Nanobody design against an MmcQ/YjbR family DNA-binding protein

Target, an MmcQ/YjbR family DNA-binding protein from a Chloroflexota bacterium: MTDRSNGHGPSDLAAAVELAVAGLDDVERREAESAVEFARAGRVFAVVEGQSASYRLTPAVARAALGTPDTTPSQRGSDWVTFRPLTLDRFALDRAIAWLESAWRKAAT

Starting nanobody, numbered sequentially rather than by an antibody scheme: QVQLQESGGGLVQPGGSLRLSCAASGSTISRSLLGWYRQPPGKQREWVATINPVGMAIYADSVKGRFAISRDNAKNTVYLQMNDLKPEDTAVYYCNAKRLGVSSWGQGTQVTVSS

Modelled complex:
């Protein structure tokens, strides 16, 4: 199947996460072939890959996130949630940013 | 707490242009994620554009290539330049500032695109 985003570059979700990270303090960014990792104090808290973003969240926030659309458990660990929205509407944008901030706060320790 | 006030709305013909301003007071927006949203008549509020502290911006598909968000940190103000306006752009436009989980909203400014 052809990717309908190919005239645009990175997915809209990836762009939203990258855009939001610039407002967070003390974030390390590591670019790999298929993924971009974001870490705080050496602890990776978010990863963007293709059309998805994965977040390391507290158990309570992860449970709540998995009750919302377009989320799945992650192979990165039990505290990780993967988000893959079909479109970036205001609800998807809000969730992507809120989980990024939550993951960043958790990574402080 | 930041307080936001939009201005620059009005009545414009299709194909015309408007520039919206959102002046912030109470604190600086220089480190904030800034956005424009709109609520068309009878519809839910929808996202239009977002700009981060270093000037990177993203846009909803419906406005790409026609709208441009910008910021002037010295004036504590965010702008939305709207070109090639269409009747479907008719809405109340709201600015938003978000920093570390705290969001502030303006009161809105009406944009009406009609012949």
């Amino acid at each position: 199947m052809t990717d309908r985003s190919n005239g645009h570059g990175p997915s809209d979700l990836a762009a939203a996460v990258e855009l939001a990270v610039a407002g967070l303090d003390d974030v390390e960014r590591r670019e790999a072939e298929s993924a971009v990792e974001f870490a705080r104090a050496g602890r990776v808290f978010a990863v963007v890959e293709g059309q998805s973003a994965s977040y390391r969240l507290t158990p309570a926030v992860a449970r709540a996130a998995l009750g919302t659309p377009d989320t799945t458990p992650s192979q990165r660990g039990s505290d990780w949630v993967t988000f893959r929205p079909l479109t970036l509407d205001r609800f998807a944008l809000d969730r992507a940013i809120a989980w990024l901030e939550s993951a960043w706060r958790k990574a402080a320790t | 707490q930041v307080q936001l006030q939009e201005s620059g709305g009005g009545l414009v013909q299709p194909g015309g242009s408007l520039r919206l301003s959102c002046a912030a007071s109470g604190s600086t927006i220089s480190r904030s994620l800034l956005g424009w949203y709109r609520q068309p008549p009878g519809k839910q509020r929808e996202w239009v554009a977002t700009i981060n502290p270093v000037g990177m911006a993203i846009y909803a598909d419906s406005v790409k290539g026609r709208f441009a968000i910008s910021r002037d940190n010295a004036k504590n103000t965010v702008y939305l330049q709207m070109n090639d306006l269409k009747p479907e752009d008719t809405a109340v436009y709201y600015c938003n500032a978000k920093r570390l989980g705290v969001s502030s909203w303006g009161q809105g400014t009406q944009v009406t695109v009609s012949s």

All structures and outcomes here are computed by a structural model, so they are plausible predictions that no experiment has checked.

1. The starting nanobody is the first template, the best design so far, against which mutations are judged. Its Arg31, in CDR1, forms a salt bridge with Asp25 in a target loop. What does Arg31Ser do? Result: The mutation is predicted to weaken binding, and the model cannot place the nanobody reliably. Serine is short and uncharged, so the lost salt bridge is the likely cause.

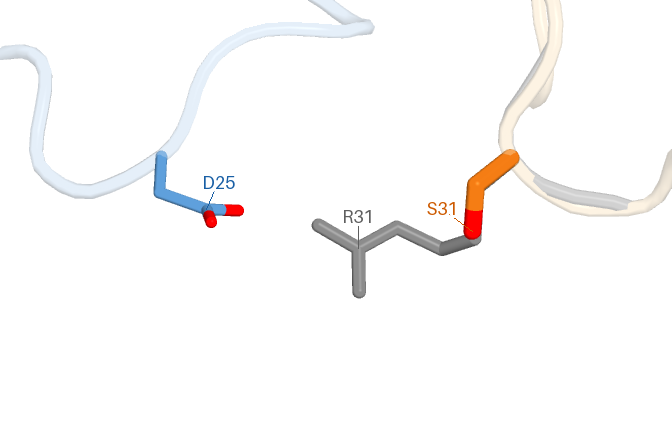
Arg31Ser overlaid on the template's pose near target Asp25, with the old side chain gray, the new one orange and target residues blue. In every panel, a dashed line is a polar contact in that particular model; some don't hold up in repeat predictions, and the text doesn't count them.

2. Ile58 in CDR2 lies against the target's helical Ala15, Ala16 and Leu19, while Leu100 in CDR3 rests on target Trp104. How does Ile58Lys+Leu100Phe fare? Result: Predicted binding weakens, with no dependable arrangement of the complex. Lysine brings a charge to a nonpolar patch and phenylalanine adds bulk, so either could be responsible.

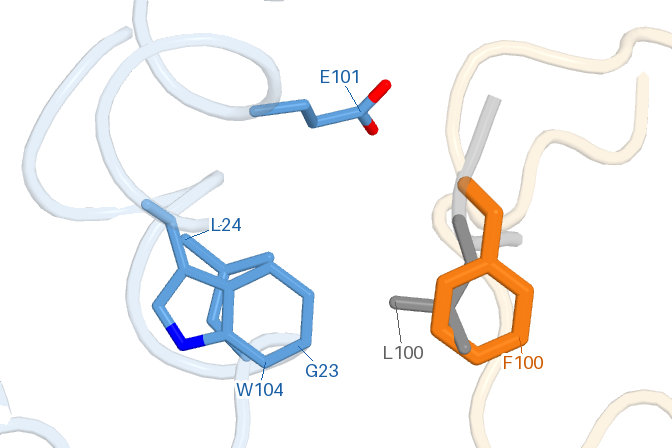
Leu100Phe overlaid on the template's pose near target Leu24, Glu101 and Trp104.

3. What happens with Leu100Glu alone, which replaces the CDR3 leucine touching target Trp104? Result: This design is predicted to weaken binding, and its position on the target is uncertain. Glutamate is probably a poorer partner for the tryptophan ring, and the target's nearby Glu101 may repel it.

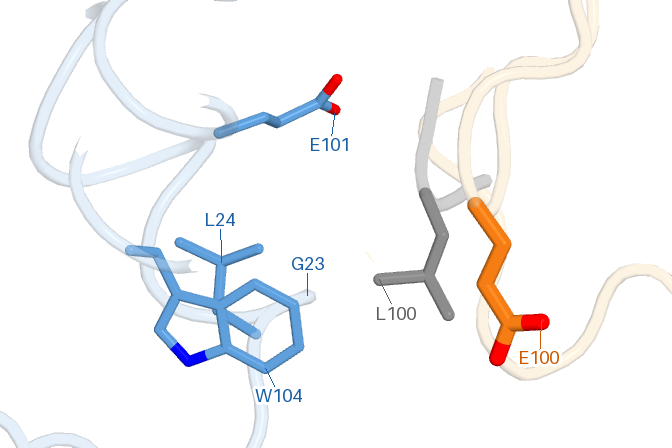
Leu100Glu overlaid on the template's pose near target Leu24, Glu101 and Trp104.

4. Asn52 in CDR2 hydrogen-bonds to the backbone of target Leu19 and touches both that residue and Ala22. What is the effect of Asn52Trp? Result: Weaker binding is predicted, and no convincing complex emerges. Position 52 sits close against the target helix, which probably leaves too little room for tryptophan's fused rings.

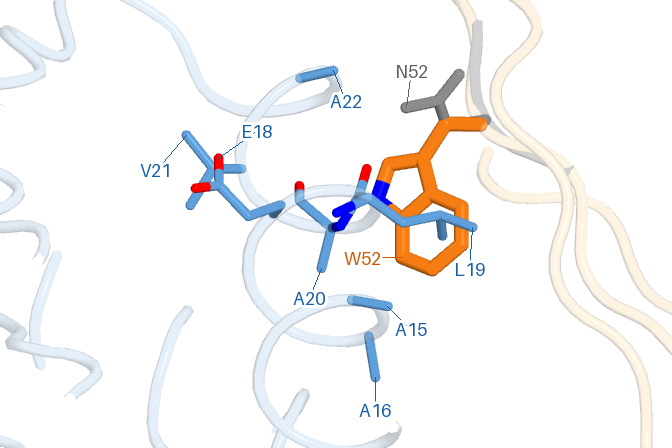
Asn52Trp overlaid on the template's pose near target Glu18, Leu19 and Ala22.

5. Leu33 in CDR1 makes a hydrophobic contact with target Leu19. How does Leu33Phe compare? Result: The swap is predicted to weaken binding and leaves the docking unresolved. Both side chains are nonpolar, so shape is the likelier problem: a broad, rigid ring may not fit where leucine does.

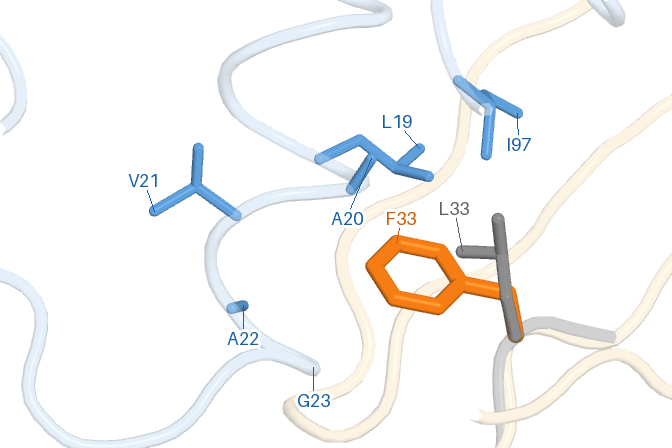
Leu33Phe overlaid on the template's pose near target Leu19, Ala20 and Ile97.

6. Thr50 in CDR2 also touches target Leu19, and the nanobody's Leu100 meets target Trp104. What follows from Thr50Phe+Leu100His? Result: Together they are predicted to weaken binding, with no trustworthy placement. Phenylalanine may crowd the target's Leu19, and histidine makes a hydrophobic contact more polar, but their effects cannot be separated.

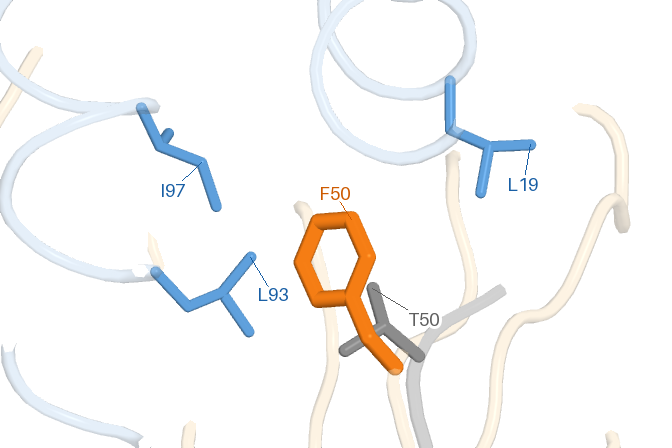
Thr50Phe near target Leu19, Leu93 and Ile97.

7. Within CDR2, Asn52 bonds to the backbone of target Leu19, and Ile58 covers target Ala15, Ala16 and Leu19. What does Asn52Leu+Ile58Ala do? Result: Modelled binding weakens, and the nanobody finds no settled position. Leucine may be awkward in the close quarters at 52, while alanine would leave much of the hydrophobic patch uncovered.

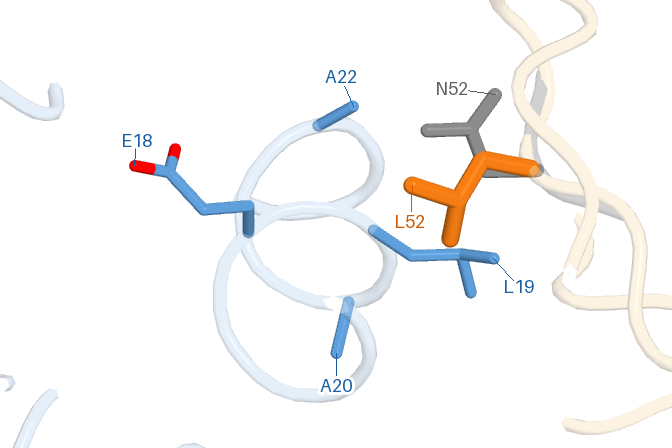
Asn52Leu overlaid on the template's pose near target Glu18, Leu19 and Ala22.

8. The nanobody's Asn52 contacts target Leu19 and Ala22, whereas its CDR2 neighbor Val54 only grazes Ala22. How does Asn52Thr+Val54Ile perform? Result: The pair is predicted to weaken binding, and the complex is poorly defined. Threonine branches close to the backbone and isoleucine is longer than valine, so either might disturb how the loop meets the helix.

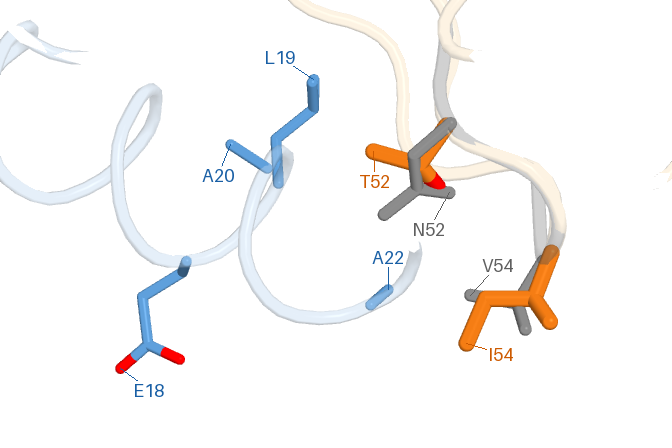
Asn52Thr+Val54Ile overlaid on the template's pose near target Glu18, Leu19 and Ala22.

9. Lys98 in CDR3 makes only glancing contact with Ile97 on a target helix. What is the effect of Lys98Tyr? Result: It is predicted to strengthen binding greatly, and this design becomes the template. Tyr98 lies against target Ile97 and Glu101 and hydrogen-bonds to the latter. Tyrosine probably suits this mixed surface because its ring covers nonpolar atoms while its hydroxyl reaches the carboxylate. The gain comes even though the nanobody's Asn52 loses close contact with target Ala22, and its Leu100 with target Trp104.

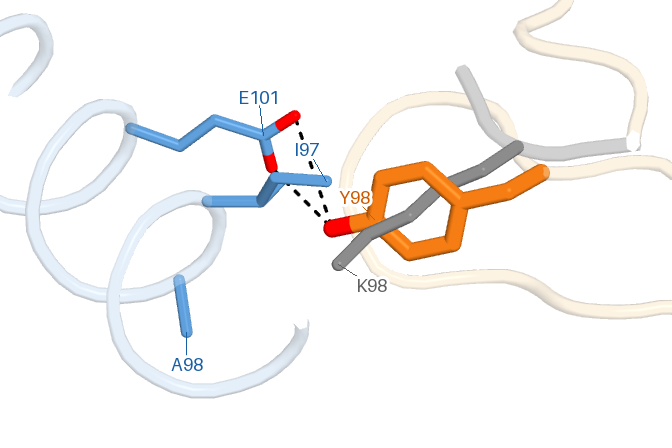
Lys98Tyr near target Ile97, Ala98 and Glu101.

10. The template's Tyr98 engages target Ile97 and Glu101, and its Ile58 sits on target Ala15, Ala16 and Leu19. What happens with Ile58Thr+Tyr98Arg? Result: Binding is predicted to weaken sharply, with no reliable docking. Arginine could in principle pair with the glutamate but, like the original lysine, lacks an aromatic ring to lay against the helix. Threonine's smaller, more polar side chain may share the blame.

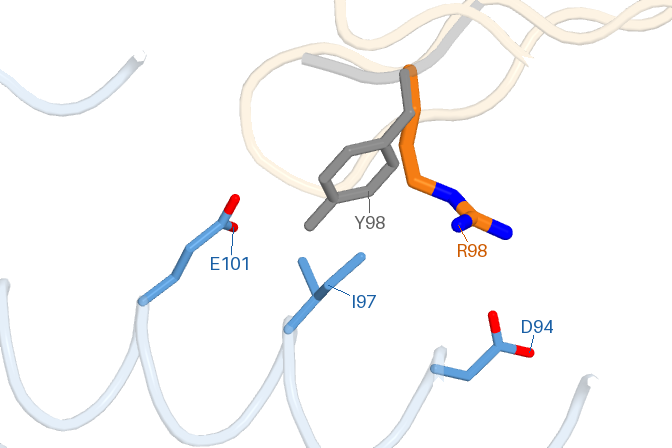
Tyr98Arg overlaid on the template's pose near target Asp94, Ile97 and Glu101.

11. Neither Ser32 in CDR1 nor Val102 in CDR3 has a consistent contact with the target. What does Ser32Tyr+Val102Glu do? Result: The combination is predicted to strengthen binding, and both mutations join Tyr98 in the template. Neither new residue touches the target consistently, so the contacts do not explain the gain or show which mutation matters.

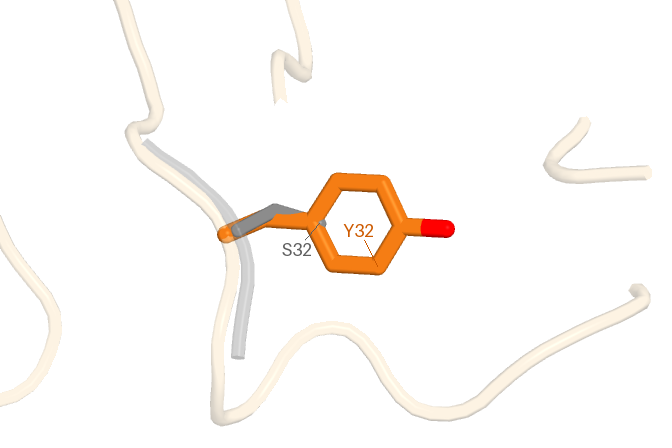
Ser32Tyr, with no target residue close enough to be drawn.

12. The template's Asn52 still hydrogen-bonds to the backbone of target Leu19, and its Ile58 still meets target Ala15, Ala16 and Leu19. How does Asn52Met+Ile58Val compare? Result: Much weaker binding is predicted, and the model settles on no clear complex. Methionine may be too long for position 52, and valine, a carbon smaller than isoleucine, may fill its patch less well.

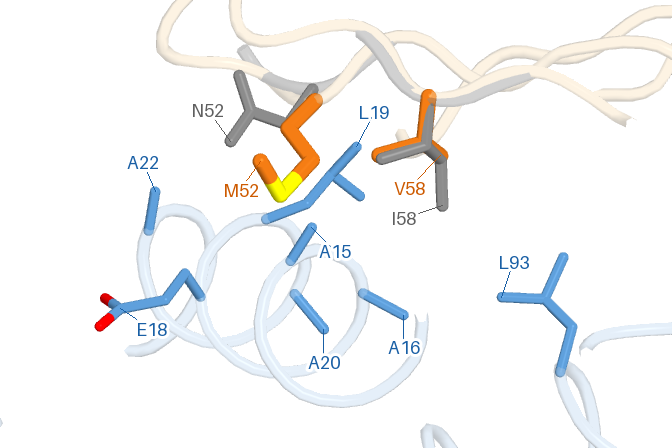
Asn52Met+Ile58Val overlaid on the template's pose near target Ala15, Ala16, Leu19 and Ala22.

13. The nanobody's Arg31 pairs with target Asp25, while its Leu100 now just brushes target Leu24, Glu101, Trp104 and Arg105. What follows from Arg31Asp+Leu100Trp? Result: These mutations are predicted to weaken binding severely, leaving the placement in doubt. Aspartate would turn an attraction into repulsion between like charges, and tryptophan may be too bulky. This design alone cannot distinguish the two.

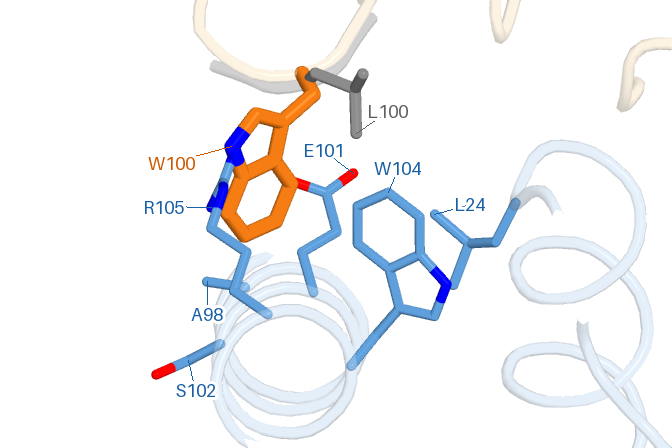
Leu100Trp overlaid on the template's pose near target Leu24, Glu101, Trp104 and Arg105.

14. In the template, Leu33 contacts target Leu19 and Ile97, and Gly101 in CDR3 lightly touches the target's Glu101. How does Leu33Ile+Gly101Arg fare? Result: Predicted binding weakens greatly, and no credible complex forms in the model. Isoleucine branches differently from leucine and may fit less well. Arginine offers a complementary charge, but could cost the loop the flexibility and clearance that glycine allows.

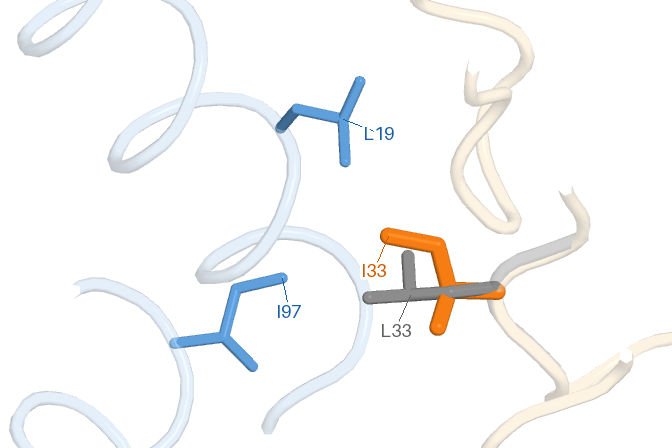
Leu33Ile overlaid on the template's pose near target Leu19 and Ile97.

15. Met56 in CDR2 lies along target Glu18 and Leu19, and Tyr98 in CDR3 contacts target Ile97 and Glu101. What is the effect of Met56Val+Tyr98Val? Result: The design is predicted to weaken binding by a wide margin, and its docking is uncertain. Valine has less reach than either residue and cannot supply tyrosine's hydrogen bond, so contact is probably lost at one or both sites.

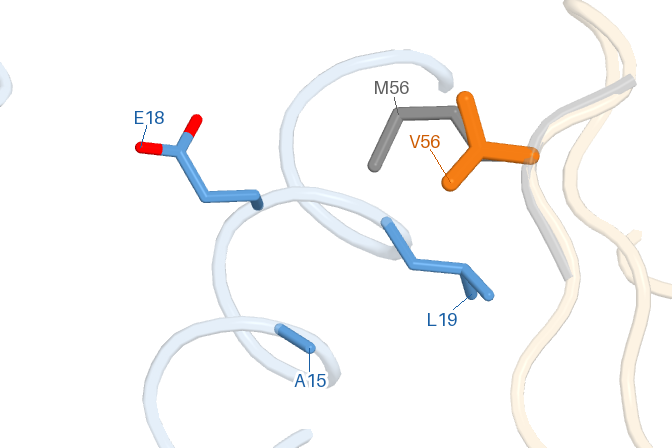
Met56Val overlaid on the template's pose near target Ala15, Glu18 and Leu19.

16. What happens when Ile58Tyr alone replaces the CDR2 residue covering target Ala15, Ala16 and Leu19? Result: Binding is predicted to weaken greatly, with no well-defined placement. Tyrosine may be too large and too polar at its tip for this patch. Every design that replaces Ile58 does worse, which suggests a close fit, although only this one isolates the position.

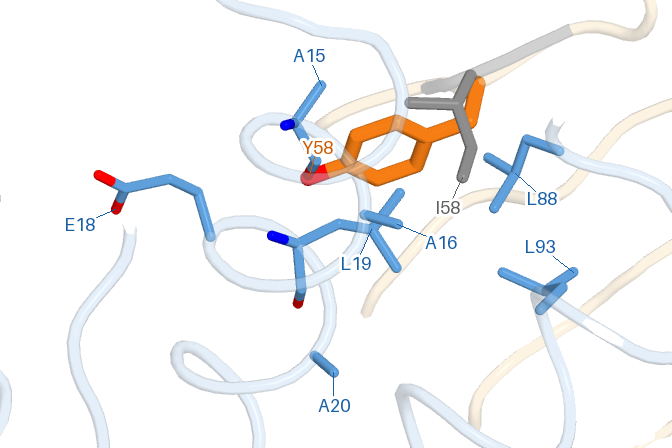
Ile58Tyr overlaid on the template's pose near target Ala15, Ala16, Leu19 and Leu93.

17. The template's Arg31 keeps its salt bridge with target Asp25. How does Arg31Tyr perform? Result: The change is predicted to weaken binding markedly, and the nanobody cannot be positioned with confidence. Tyrosine is large and can donate a hydrogen bond, but like serine and aspartate it lacks a positive charge, which appears to be what this site needs.

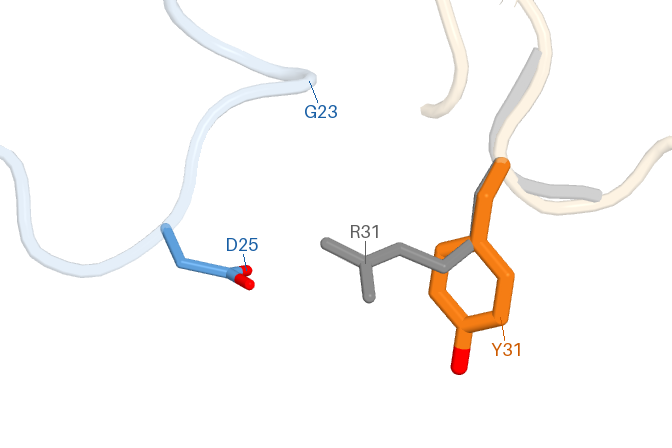
Arg31Tyr overlaid on the template's pose near target Gly23 and Asp25.

18. The nanobody's Leu100 skims target Leu24, Glu101, Trp104 and Arg105. What does Leu100Trp do by itself? Result: Far weaker binding is predicted, again without a dependable complex. This mutation could therefore account for design 13 without any contribution from Arg31Asp. Light contact evidently need not mean spare room, and the large ring may crowd its neighbors.

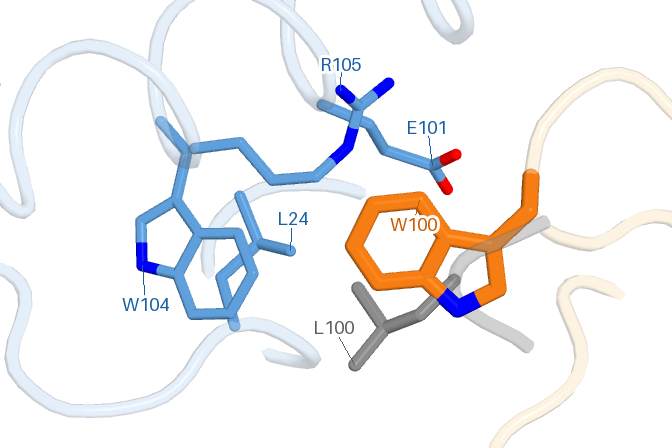
Leu100Trp near target Leu24, Glu101, Trp104 and Arg105.

19. The template's Asn52 touches target Leu19 and bonds to its backbone, while Ser103 in CDR3 has no lasting target contact. What follows from Asn52Gly+Ser103Arg? Result: The pair is predicted to strengthen binding, and both mutations are kept. Arg103 forms a salt bridge with target Asp94, and Gly52 only grazes target Leu19. The nanobody's Arg31 gains a hydrogen bond to the backbone of target Gly23 and its Val54 settles against target Ala22, while its Thr50 loses close contact with target Leu19. The new charge pair may drive the gain, or glycine may let CDR2 sit more comfortably; neither is tested alone. In this design, at least, the asparagine's hydrogen bond is dispensable.

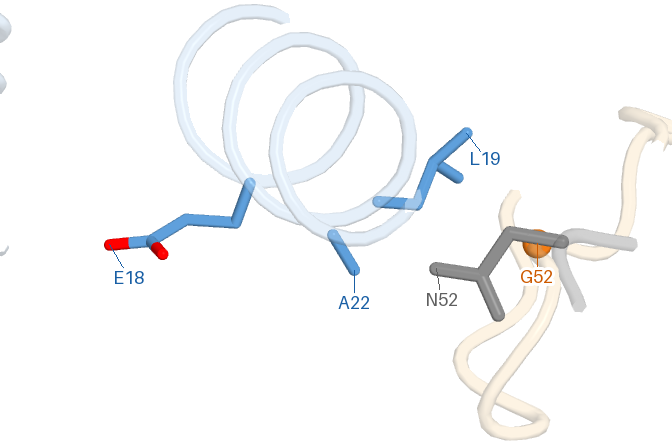
Asn52Gly near target Glu18, Leu19 and Ala22.

Design 19 is the best overall. It carries Ser32Tyr+Asn52Gly+Lys98Tyr+Val102Glu+Ser103Arg, has a confidently modelled interface, and is predicted to bind far more strongly than the starting nanobody.

Final nanobody: QVQLQESGGGLVQPGGSLRLSCAASGSTISRYLLGWYRQPPGKQREWVATIGPVGMAIYADSVKGRFAISRDNAKNTVYLQMNDLKPEDTAVYYCNAYRLGERSWGQGTQVTVSS

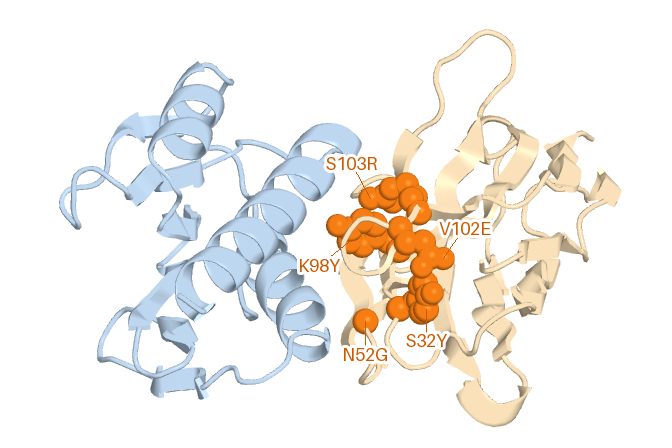
The whole final complex, with the target pale blue, the nanobody pale orange and side chains that differ from the start as orange spheres.

The predictions favor a nanobody that covers the target's hydrophobic helical surface around Leu19 with well-fitted aliphatic side chains. Leu33 reaches target Leu19, Ala20 and Ile97, Ile58 covers target Ala15, Ala16 and Leu19, and Met56 lies along target Ala15, Glu18 and Leu19. Pro53 and Val54 meet target Ala22. At nanobody position 98, the favored residue is tyrosine, offering a ring to target Ile97 and a hydroxyl to target Glu101; it is the only gain traced to a single mutation.

Around these contacts, the predictions favor positive charges facing the target's aspartates: Arg31 with Asp25 and, less certainly because it arrives with another mutation, Arg103 with Asp94. The final model also pairs framework Lys64 with target Asp12, rests Trp47 against target Leu88, Arg90 and Leu93, and has backbone hydrogen bonds linking Arg45 to target Arg90 and Arg99 to target Gly23, though none of these nanobody positions is varied.

The predictions disfavor removing the nanobody's positive charge at 31, putting bulky rings at 33, 52, 58 or 100, or placing an acid at 100. They point to keeping leucine at 33 and 100, isoleucine at 58 and tyrosine at 98, with a small residue at 52, where glycine is the only replacement found in an improved design.